# Nanobody variants against a PadR N-terminal domain-containing protein

The target was a transcription regulator PadR N-terminal domain-containing protein from unclassified Candidatus Bathyarchaeota.

Target sequence: MAEEQLLRSIKLGFSKPLILWLLRSKPRSGYELIKEVMRLTGVKLKPSFIYPFLHSLERGGYLAGRWAERGRRRIKYYHVTEKGERLLQRIREIFKSGFGEVLLSL

Starting nanobody (numbered sequentially, not by an antibody scheme): QVQLVESGGGLVQAGGSLRLSCAASGRTFSIESMGWFRQAQGKEREFVATIFFNVGWIYYTNSVKGRFTISRDDATNTVYLQMNSLKPEDTAIYYCAASLGGGLRKYSSPRAYNYWGQGTQVTVSS

Co-folded model of the target and the binder:
Amino acid sequence: MAEEQLLRSIKLGFSKPLILWLLRSKPRSGYELIKEVMRLTGVKLKPSFIYPFLHSLERGGYLAGRWAERGRRRIKYYHVTEKGERLLQRIREIFKSGFGEVLLSL
Amino acid sequence: QVQLVESGGGLVQAGGSLRLSCAASGRTFSIESMGWFRQAQGKEREFVATIFFNVGWIYYTNSVKGRFTISRDDATNTVYLQMNSLKPEDTAIYYCAASLGGGLRKYSSPRAYNYWGQGTQVTVSS
Repeated sequence: MAEEQLLRSIKLGFSKPLILWLLRSKPRSGYELIKEVMRLTGVKLKPSFIYPFLHSLERGGYLAGRWAERGRRRIKYYHVTEKGERLLQRIREIFKSGFGEVLLSL
Repeated sequence: QVQLVESGGGLVQAGGSLRLSCAASGRTFSIESMGWFRQAQGKEREFVATIFFNVGWIYYTNSVKGRFTISRDDATNTVYLQMNSLKPEDTAIYYCAASLGGGLRKYSSPRAYNYWGQGTQVTVSS
């Protein structure tokens, strides 16, 4: 239990930069992001985790959101902005310069 | 397997217009987006425009905004590029591209696209 819970916590932490990277490639809804993170990591993100995160990034200008109609429903899609691209670059540098070097040397 | 066929290229005077078409055939149900790239002689292939089918989101490179319009026929997976106010610097081979999705590369990268047409020449004389 302790090991499994620790690994899940680590995957949850990495899901944030992963979400940004997924939104870089194309517009995606929160629902699509939950499915893709599950497919890539085995972690099913809760709505109570992902939607506040998406909202915070949109308010900060890192994501742009747009409603689109799908059949009889409206679905909100997000994509990364230029500011969000710069944030991703800085996240990438964190992993390149020290933290990631230590982890990858294990 | 998807095949893409471009048409509508040609020679036009500066200020003129052309309409490019790209017809997709084969397993078109899996196409998530289609777009246009161009390659001028001696230069790298450059992003022009793309449309995401399900969400209807459209992206343009800055140099063509307001002059070019990408559109699609919802029924047939045929995509058009209406090119107005053409300039000599628009001279290039124009390629249609289709993406099945699933990759992590940005829509403006040629590497985000799985299928390509053979290209159609657009020449804008001054």

All structures here were computed, so every effect on binding is a prediction rather than a measurement.

## CDR2 beside the target's loop and strands

The predicted effect of G56S, in the binder's CDR2, was neutral. G56 had only grazed target R66, whereas S56 made a backbone hydrogen bond to it, an interaction that does not require a serine side chain. Binder K106 also came close to the like charge of target R24. The starting sequence remained the working design.

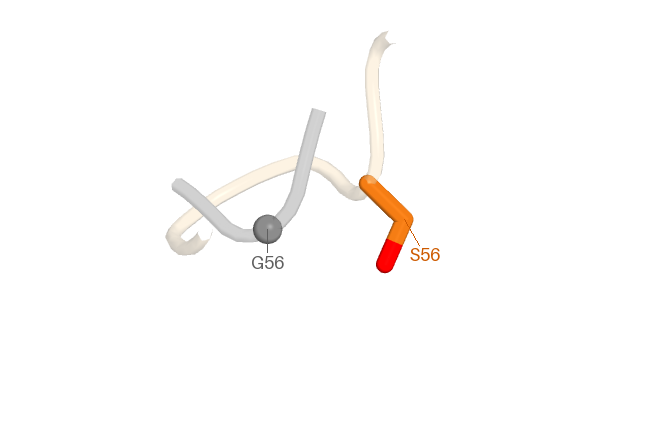
Close-up of G56S with no target residue near enough to draw; throughout the close-ups, old side chains are gray, new ones orange and target residues blue. Throughout, dashed lines are the polar contacts of just the one model drawn; the text counts only contacts that most of the models share.

With Y59F, the modelled interface improved greatly. Binder Y59 had lain against target H79 and hydrogen-bonded to it. F59 gave up that bond but packed against both H79 and P27, which suggested that a purely nonpolar ring suited this spot better. In CDR3, L104 gained contact with target L40 and K106 with target S25, although K106 also approached the positive R24. This variant became the working design.

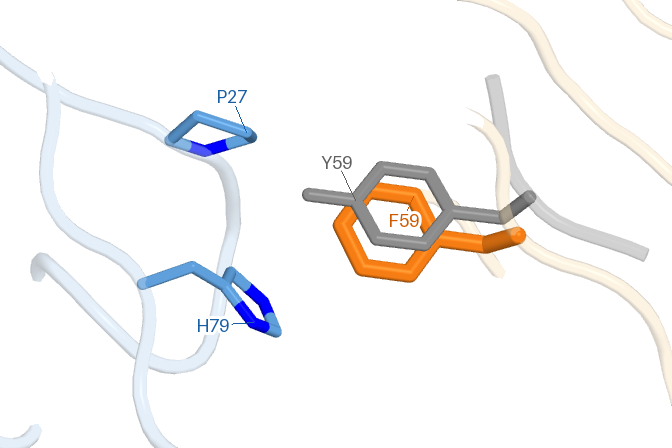
The Y59F replacement, shown with target P27 and H79.

F52Y ranked level with the working design and was not retained. Either ring at this CDR2 position rested on target K26 and P27, and the added hydroxyl found no hydrogen-bond partner on the target. Binder V55 lost its contact with P27 at no evident cost.

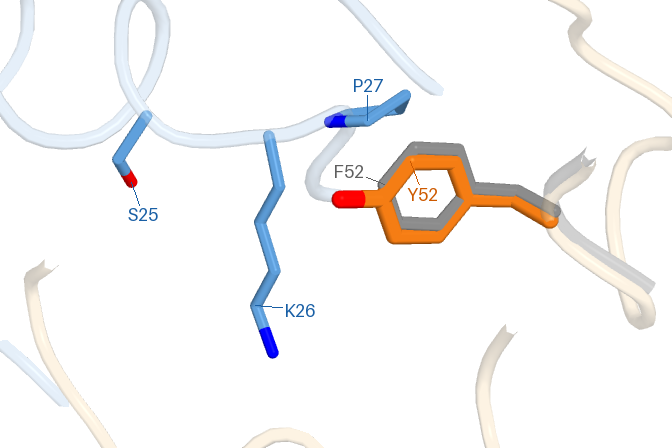
F52Y beside target S25, K26 and P27.

## Aromatic and aliphatic side chains of CDR2 and CDR3

The CDR3 pair L104W/Y107R was predicted to destabilize the complex severely and was discarded. Binder L104 had contacted L40 in a target helix, and Y107 had shared a backbone-to-backbone hydrogen bond with target S25. The variant could not be placed reliably, so its contacts were unknown. Tryptophan may have been too bulky, or arginine unwelcome near target R24 and K26, but the two effects could not be separated.

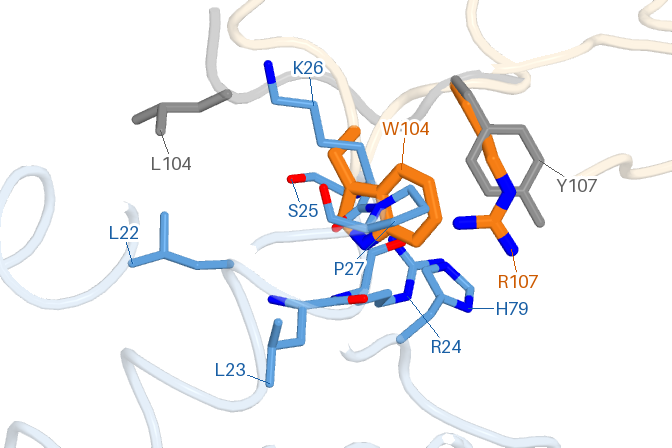
L104W/Y107R laid onto the earlier design's pose, with target L22 through P27 and H79.

F59L was expected to reduce affinity sharply. Where binder F59 had covered target P27 and H79, leucine only brushed H79. Contacts of binder V55 with target R66, L104 with L40 and K106 with S25 also disappeared. Hydrophobicity alone thus seemed insufficient, probably because a broad, flat ring was needed to span the proline and histidine. F59 was kept.

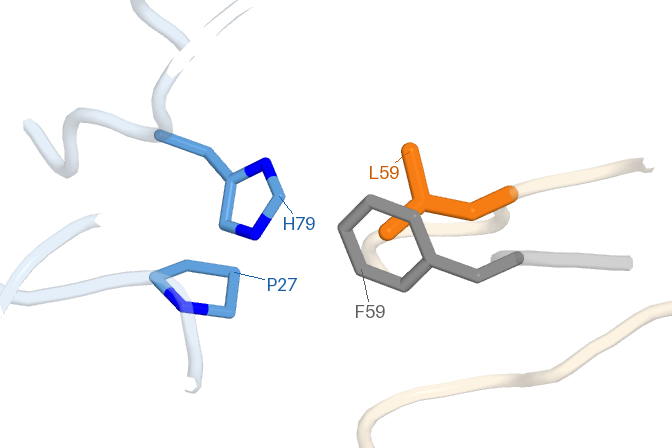
F59L with target P27 and H79.

For F52M/L104V, the predicted effect was strongly negative, and neither replacement was adopted. The variant exchanged the binder ring on target K26 and P27 for a flexible chain and shortened the side chain that had reached target L40. No trustworthy binding mode emerged. Lost packing at either site could have been responsible.

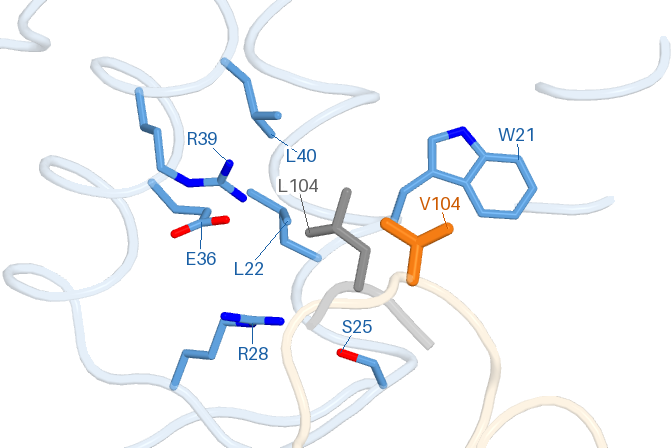
The L104V replacement, with target residues including W21, L22, E36, R39 and L40.

G102T/L104Y/Y107F left the ranking essentially unchanged. Binder Y104 extended well beyond the leucine's contact with target L40, also packing against W21, L22 and E36 and hydrogen-bonding to E36 and R39. T102 had no persistent contact, where glycine had skimmed target R39. F107 met target H79, but the backbone bond to S25 was gone, as was the packing of binder E32 on target K26 and of K106 on S25. Gains and losses may have cancelled, and the working design stood.

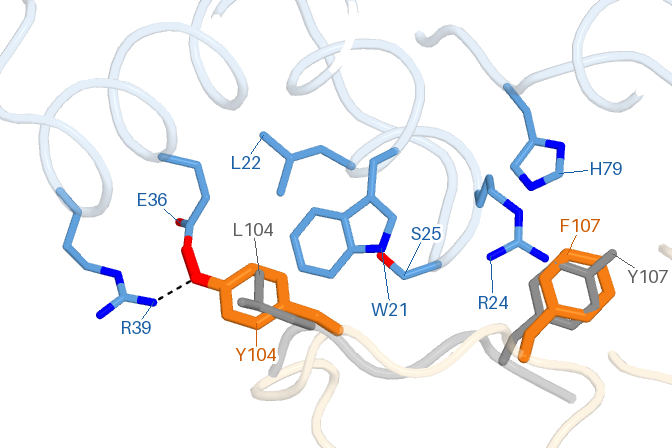
L104Y and Y107F among target W21, L22, R24, S25, E36, R39 and H79.

On its own, F52L ranked far lower, with no dependable bound structure, and was set aside. Since tyrosine had been tolerated here, the likeliest reading was that target K26 and P27 favored an aromatic face. Such rings pack well against proline and the aliphatic stem of lysine, and branched leucine offers less flat surface.

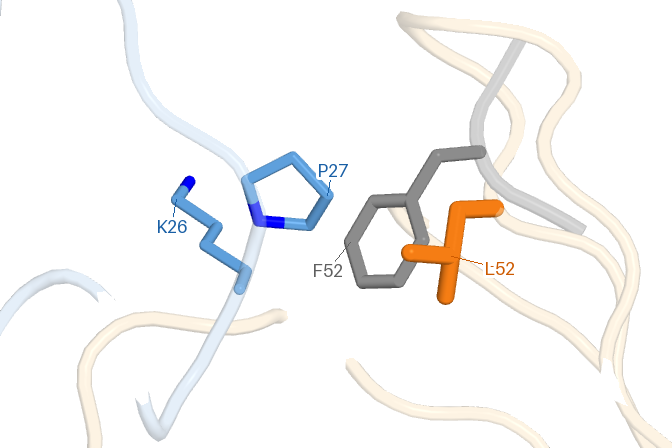
F52L next to target K26 and P27.

## The CDR2 tip and the CDR3 face on the target helices

N54K/W57Q/L104Y was expected to enhance affinity and became the working design. Binder N54 had simply rested on target R70. K54 lay along R70 and Y77, made a backbone hydrogen bond to R70 and formed a salt bridge with the target's E32, which may have offset its proximity to the arginine's positive charge. W57 had spread over target P27, A64 to R66 and Y77 to H79, of which the smaller Q57 kept P27, R66 and H79. Y104 again settled against target W21, L22, E36 and L40, with hydrogen bonds to E36 and R39.

Elsewhere, binder K106 traded packing on target S25 for R24, V55 left P27, and G56 lost a backbone bond to R66. No single replacement could be credited, especially as L104Y had already appeared in a neutral variant.

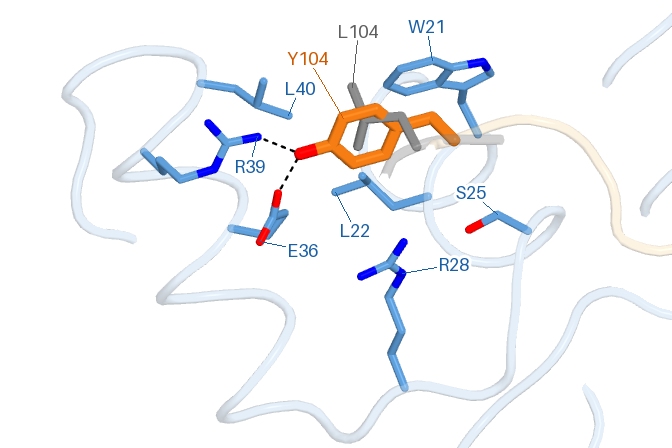
L104Y against target residues including W21, L22, E36, R39 and L40.

The modelled interface deteriorated badly with V55M/R105Y/Y107Q, which was dropped. Binder V55 had packed against the target strand residues R66 and Y77, with a backbone bond to R66, while R105 and Y107 had made only glancing contact near target S25. The variant's position on the target was too uncertain to show which replacement mattered or why.

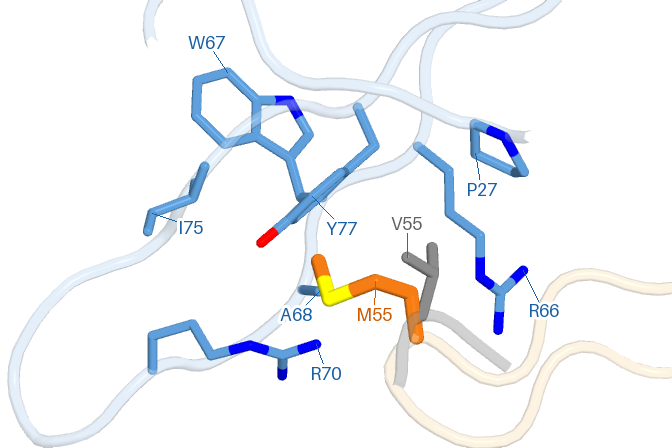
V55M laid onto the earlier design's pose, with target residues including P27, R66, A68, R70 and Y77.

Y104P was predicted to destabilize the complex markedly. Proline retained contact with target W21 but lost L22, E36, L40 and the tyrosine's hydrogen bonds. The backbone bonds from binder K54 to target R70 and from G101 to K26 were also lost. This supported a role for the tyrosine's reach and hydroxyl, although proline could also have distorted CDR3. Y104 stayed.

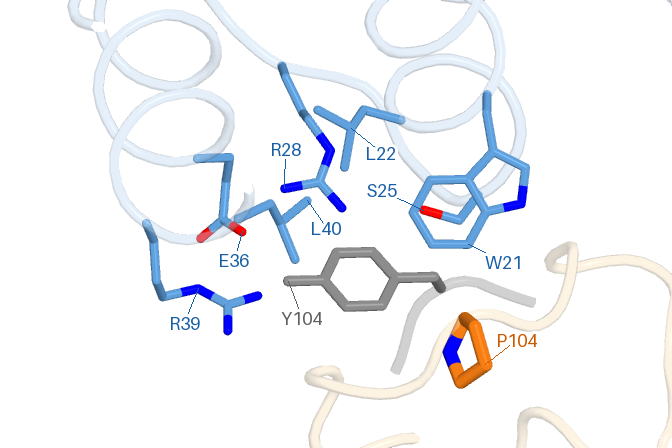
Y104P with target residues including W21, L22, E36, R39 and L40.

Y107F had no appreciable predicted effect and was not carried forward. Binder Y107 had been at the fringe of target R24 and S25. F107 sat more firmly on S25, while binder K54 lost its backbone bond to target R70. The hydroxyl at position 107 appeared dispensable.

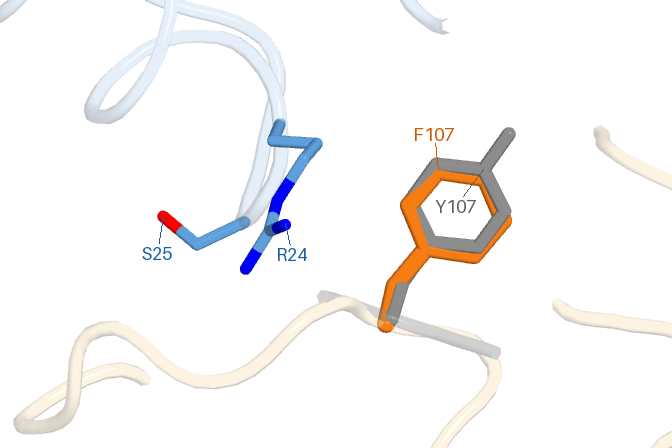
Y107F beside target R24 and S25.

A large reduction in affinity was expected for G56D/K106L/Y107V. Binder K106 had lain against target R24 and E85 and formed a salt bridge with E85, whereas leucine kept only the R24 contact. D56 remained marginal to target R66, forming no salt bridge, and V107 was marginal to S25. Binder V55 gained contact with target P27 and A68, and Q57 gained a hydrogen bond to H79, but Q57 left R66 and G101 lost its backbone bond to K26. The missing salt bridge was a plausible cause, though not isolated here, and the working design was unchanged.

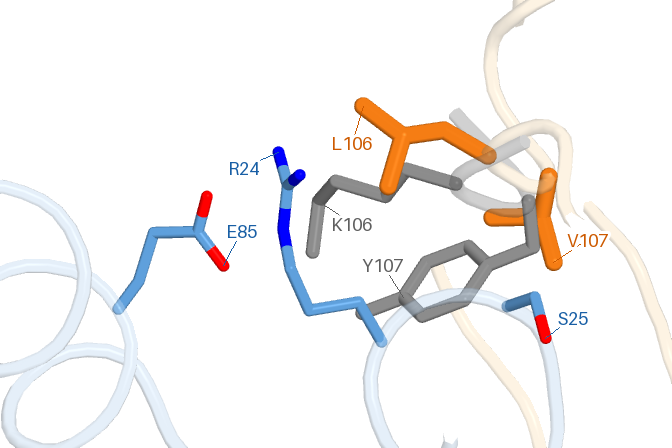
K106L and Y107V with target R24, S25 and E85.

The single replacement K106N also ranked far lower and yielded no credible placement on the target. Asparagine is polar but short and uncharged, so it could not reproduce the salt bridge to target E85. Together with the leucine-containing variant, this pointed to a need for a long, positive side chain, and binder K106 was retained.

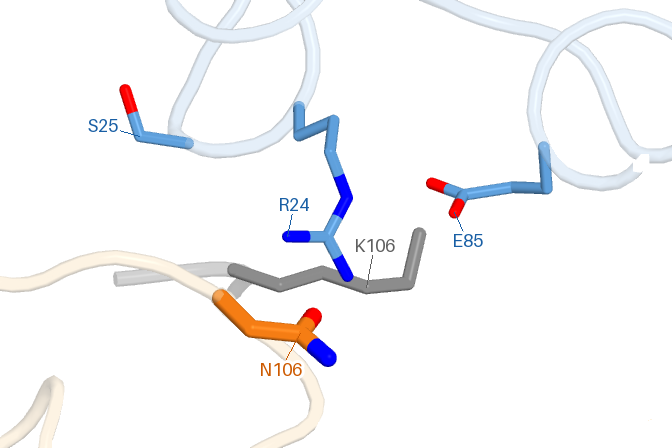
K106N laid onto the earlier design's pose, near target R24, S25 and E85.

## CDR2 position 55 and the start of CDR3

For V55Q/G102T, the predicted effect was positive, and both replacements entered the working design. Binder Q55 preserved the valine's contact with target Y77 and its backbone bond to R66. It no longer packed against R66, instead reaching target P27 and hydrogen-bonding to that residue's backbone, which valine's nonpolar side chain cannot do. Binder K54 lost its backbone bond to target R70, and Q57 its contact with H79. Neither glycine nor threonine at 102 held a lasting target contact. Q55 therefore offered the more visible explanation, but an effect of T102 on loop shape could not be excluded.

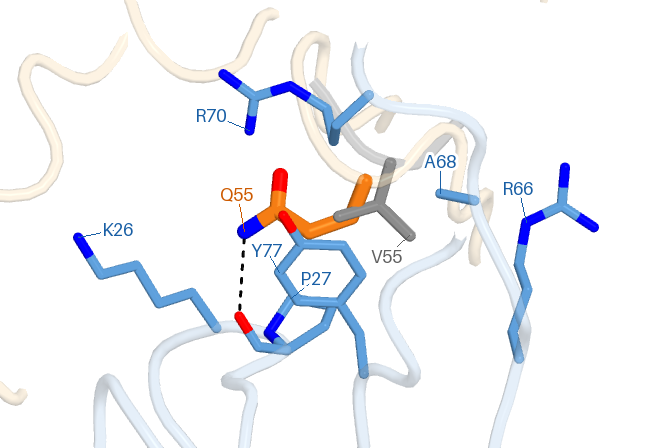
V55Q among target K26, P27, R66, A68, R70 and Y77.

L100V neither raised nor lowered the ranking appreciably and was not adopted. Neither side chain at this CDR3 position engaged the target consistently. Binder G101 lost its backbone bond to target K26, and K106 moved near the like charge of target R24, without an evident predicted penalty.

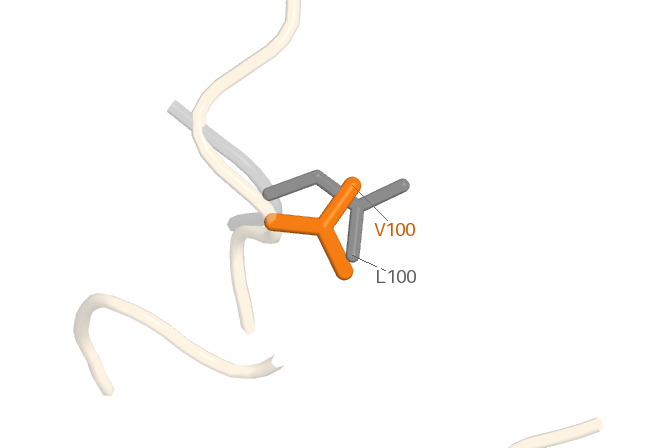
Close-up of L100V, with no target residue near enough to draw.

## The resulting complex

The best design overall carried N54K/V55Q/W57Q/Y59F/G102T/L104Y. It ranked far higher than the starting nanobody, and its interface was predicted with confidence.

Final sequence: QVQLVESGGGLVQAGGSLRLSCAASGRTFSIESMGWFRQAQGKEREFVATIFFKQGQIFYTNSVKGRFTISRDDATNTVYLQMNSLKPEDTAIYYCAASLGTGYRKYSSPRAYNYWGQGTQVTVSS

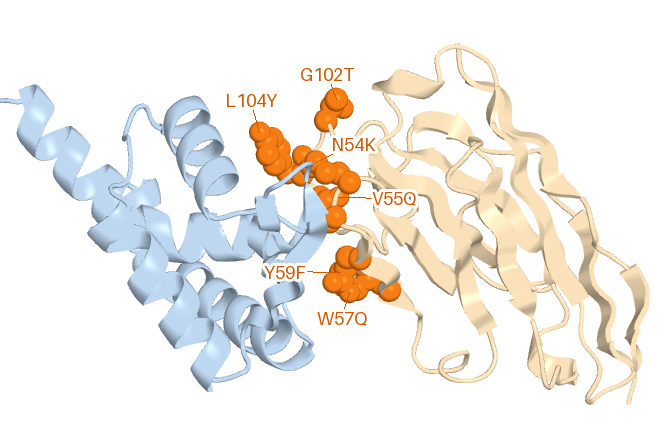
The whole final complex, with the target pale blue, the binder pale orange and the side chains that differ from the start as orange spheres.

## What the target wants from a binder

The predictions favored aromatic rings around the target's K26–P27 loop: phenylalanine or tyrosine at binder position 52, and phenylalanine at 59 to span P27 and H79. On the target helices, they favored lysine at 106 to pair with E85. The best design also had tyrosine at 104, combining nonpolar packing on W21, L22 and L40 with hydrogen bonds to E36 and R39.

Long polar side chains were favored at the CDR2 tip, though only tested in combinations. Binder K54 paired with target E32, Q55 bonded to the P27 backbone, and Q57 lay against P27 and R66. Further support came from a salt bridge between the binder's own E32 and target K26, backbone bonds from G56 to target R66 and G101 to target K26, and a hydrogen bond from framework N62 to target E82.

The models argued against leucine at binder positions 52 or 59, proline at 104 and removal of the positive charge at 106. The conservative replacements G56S, L100V and Y107F made little predicted difference.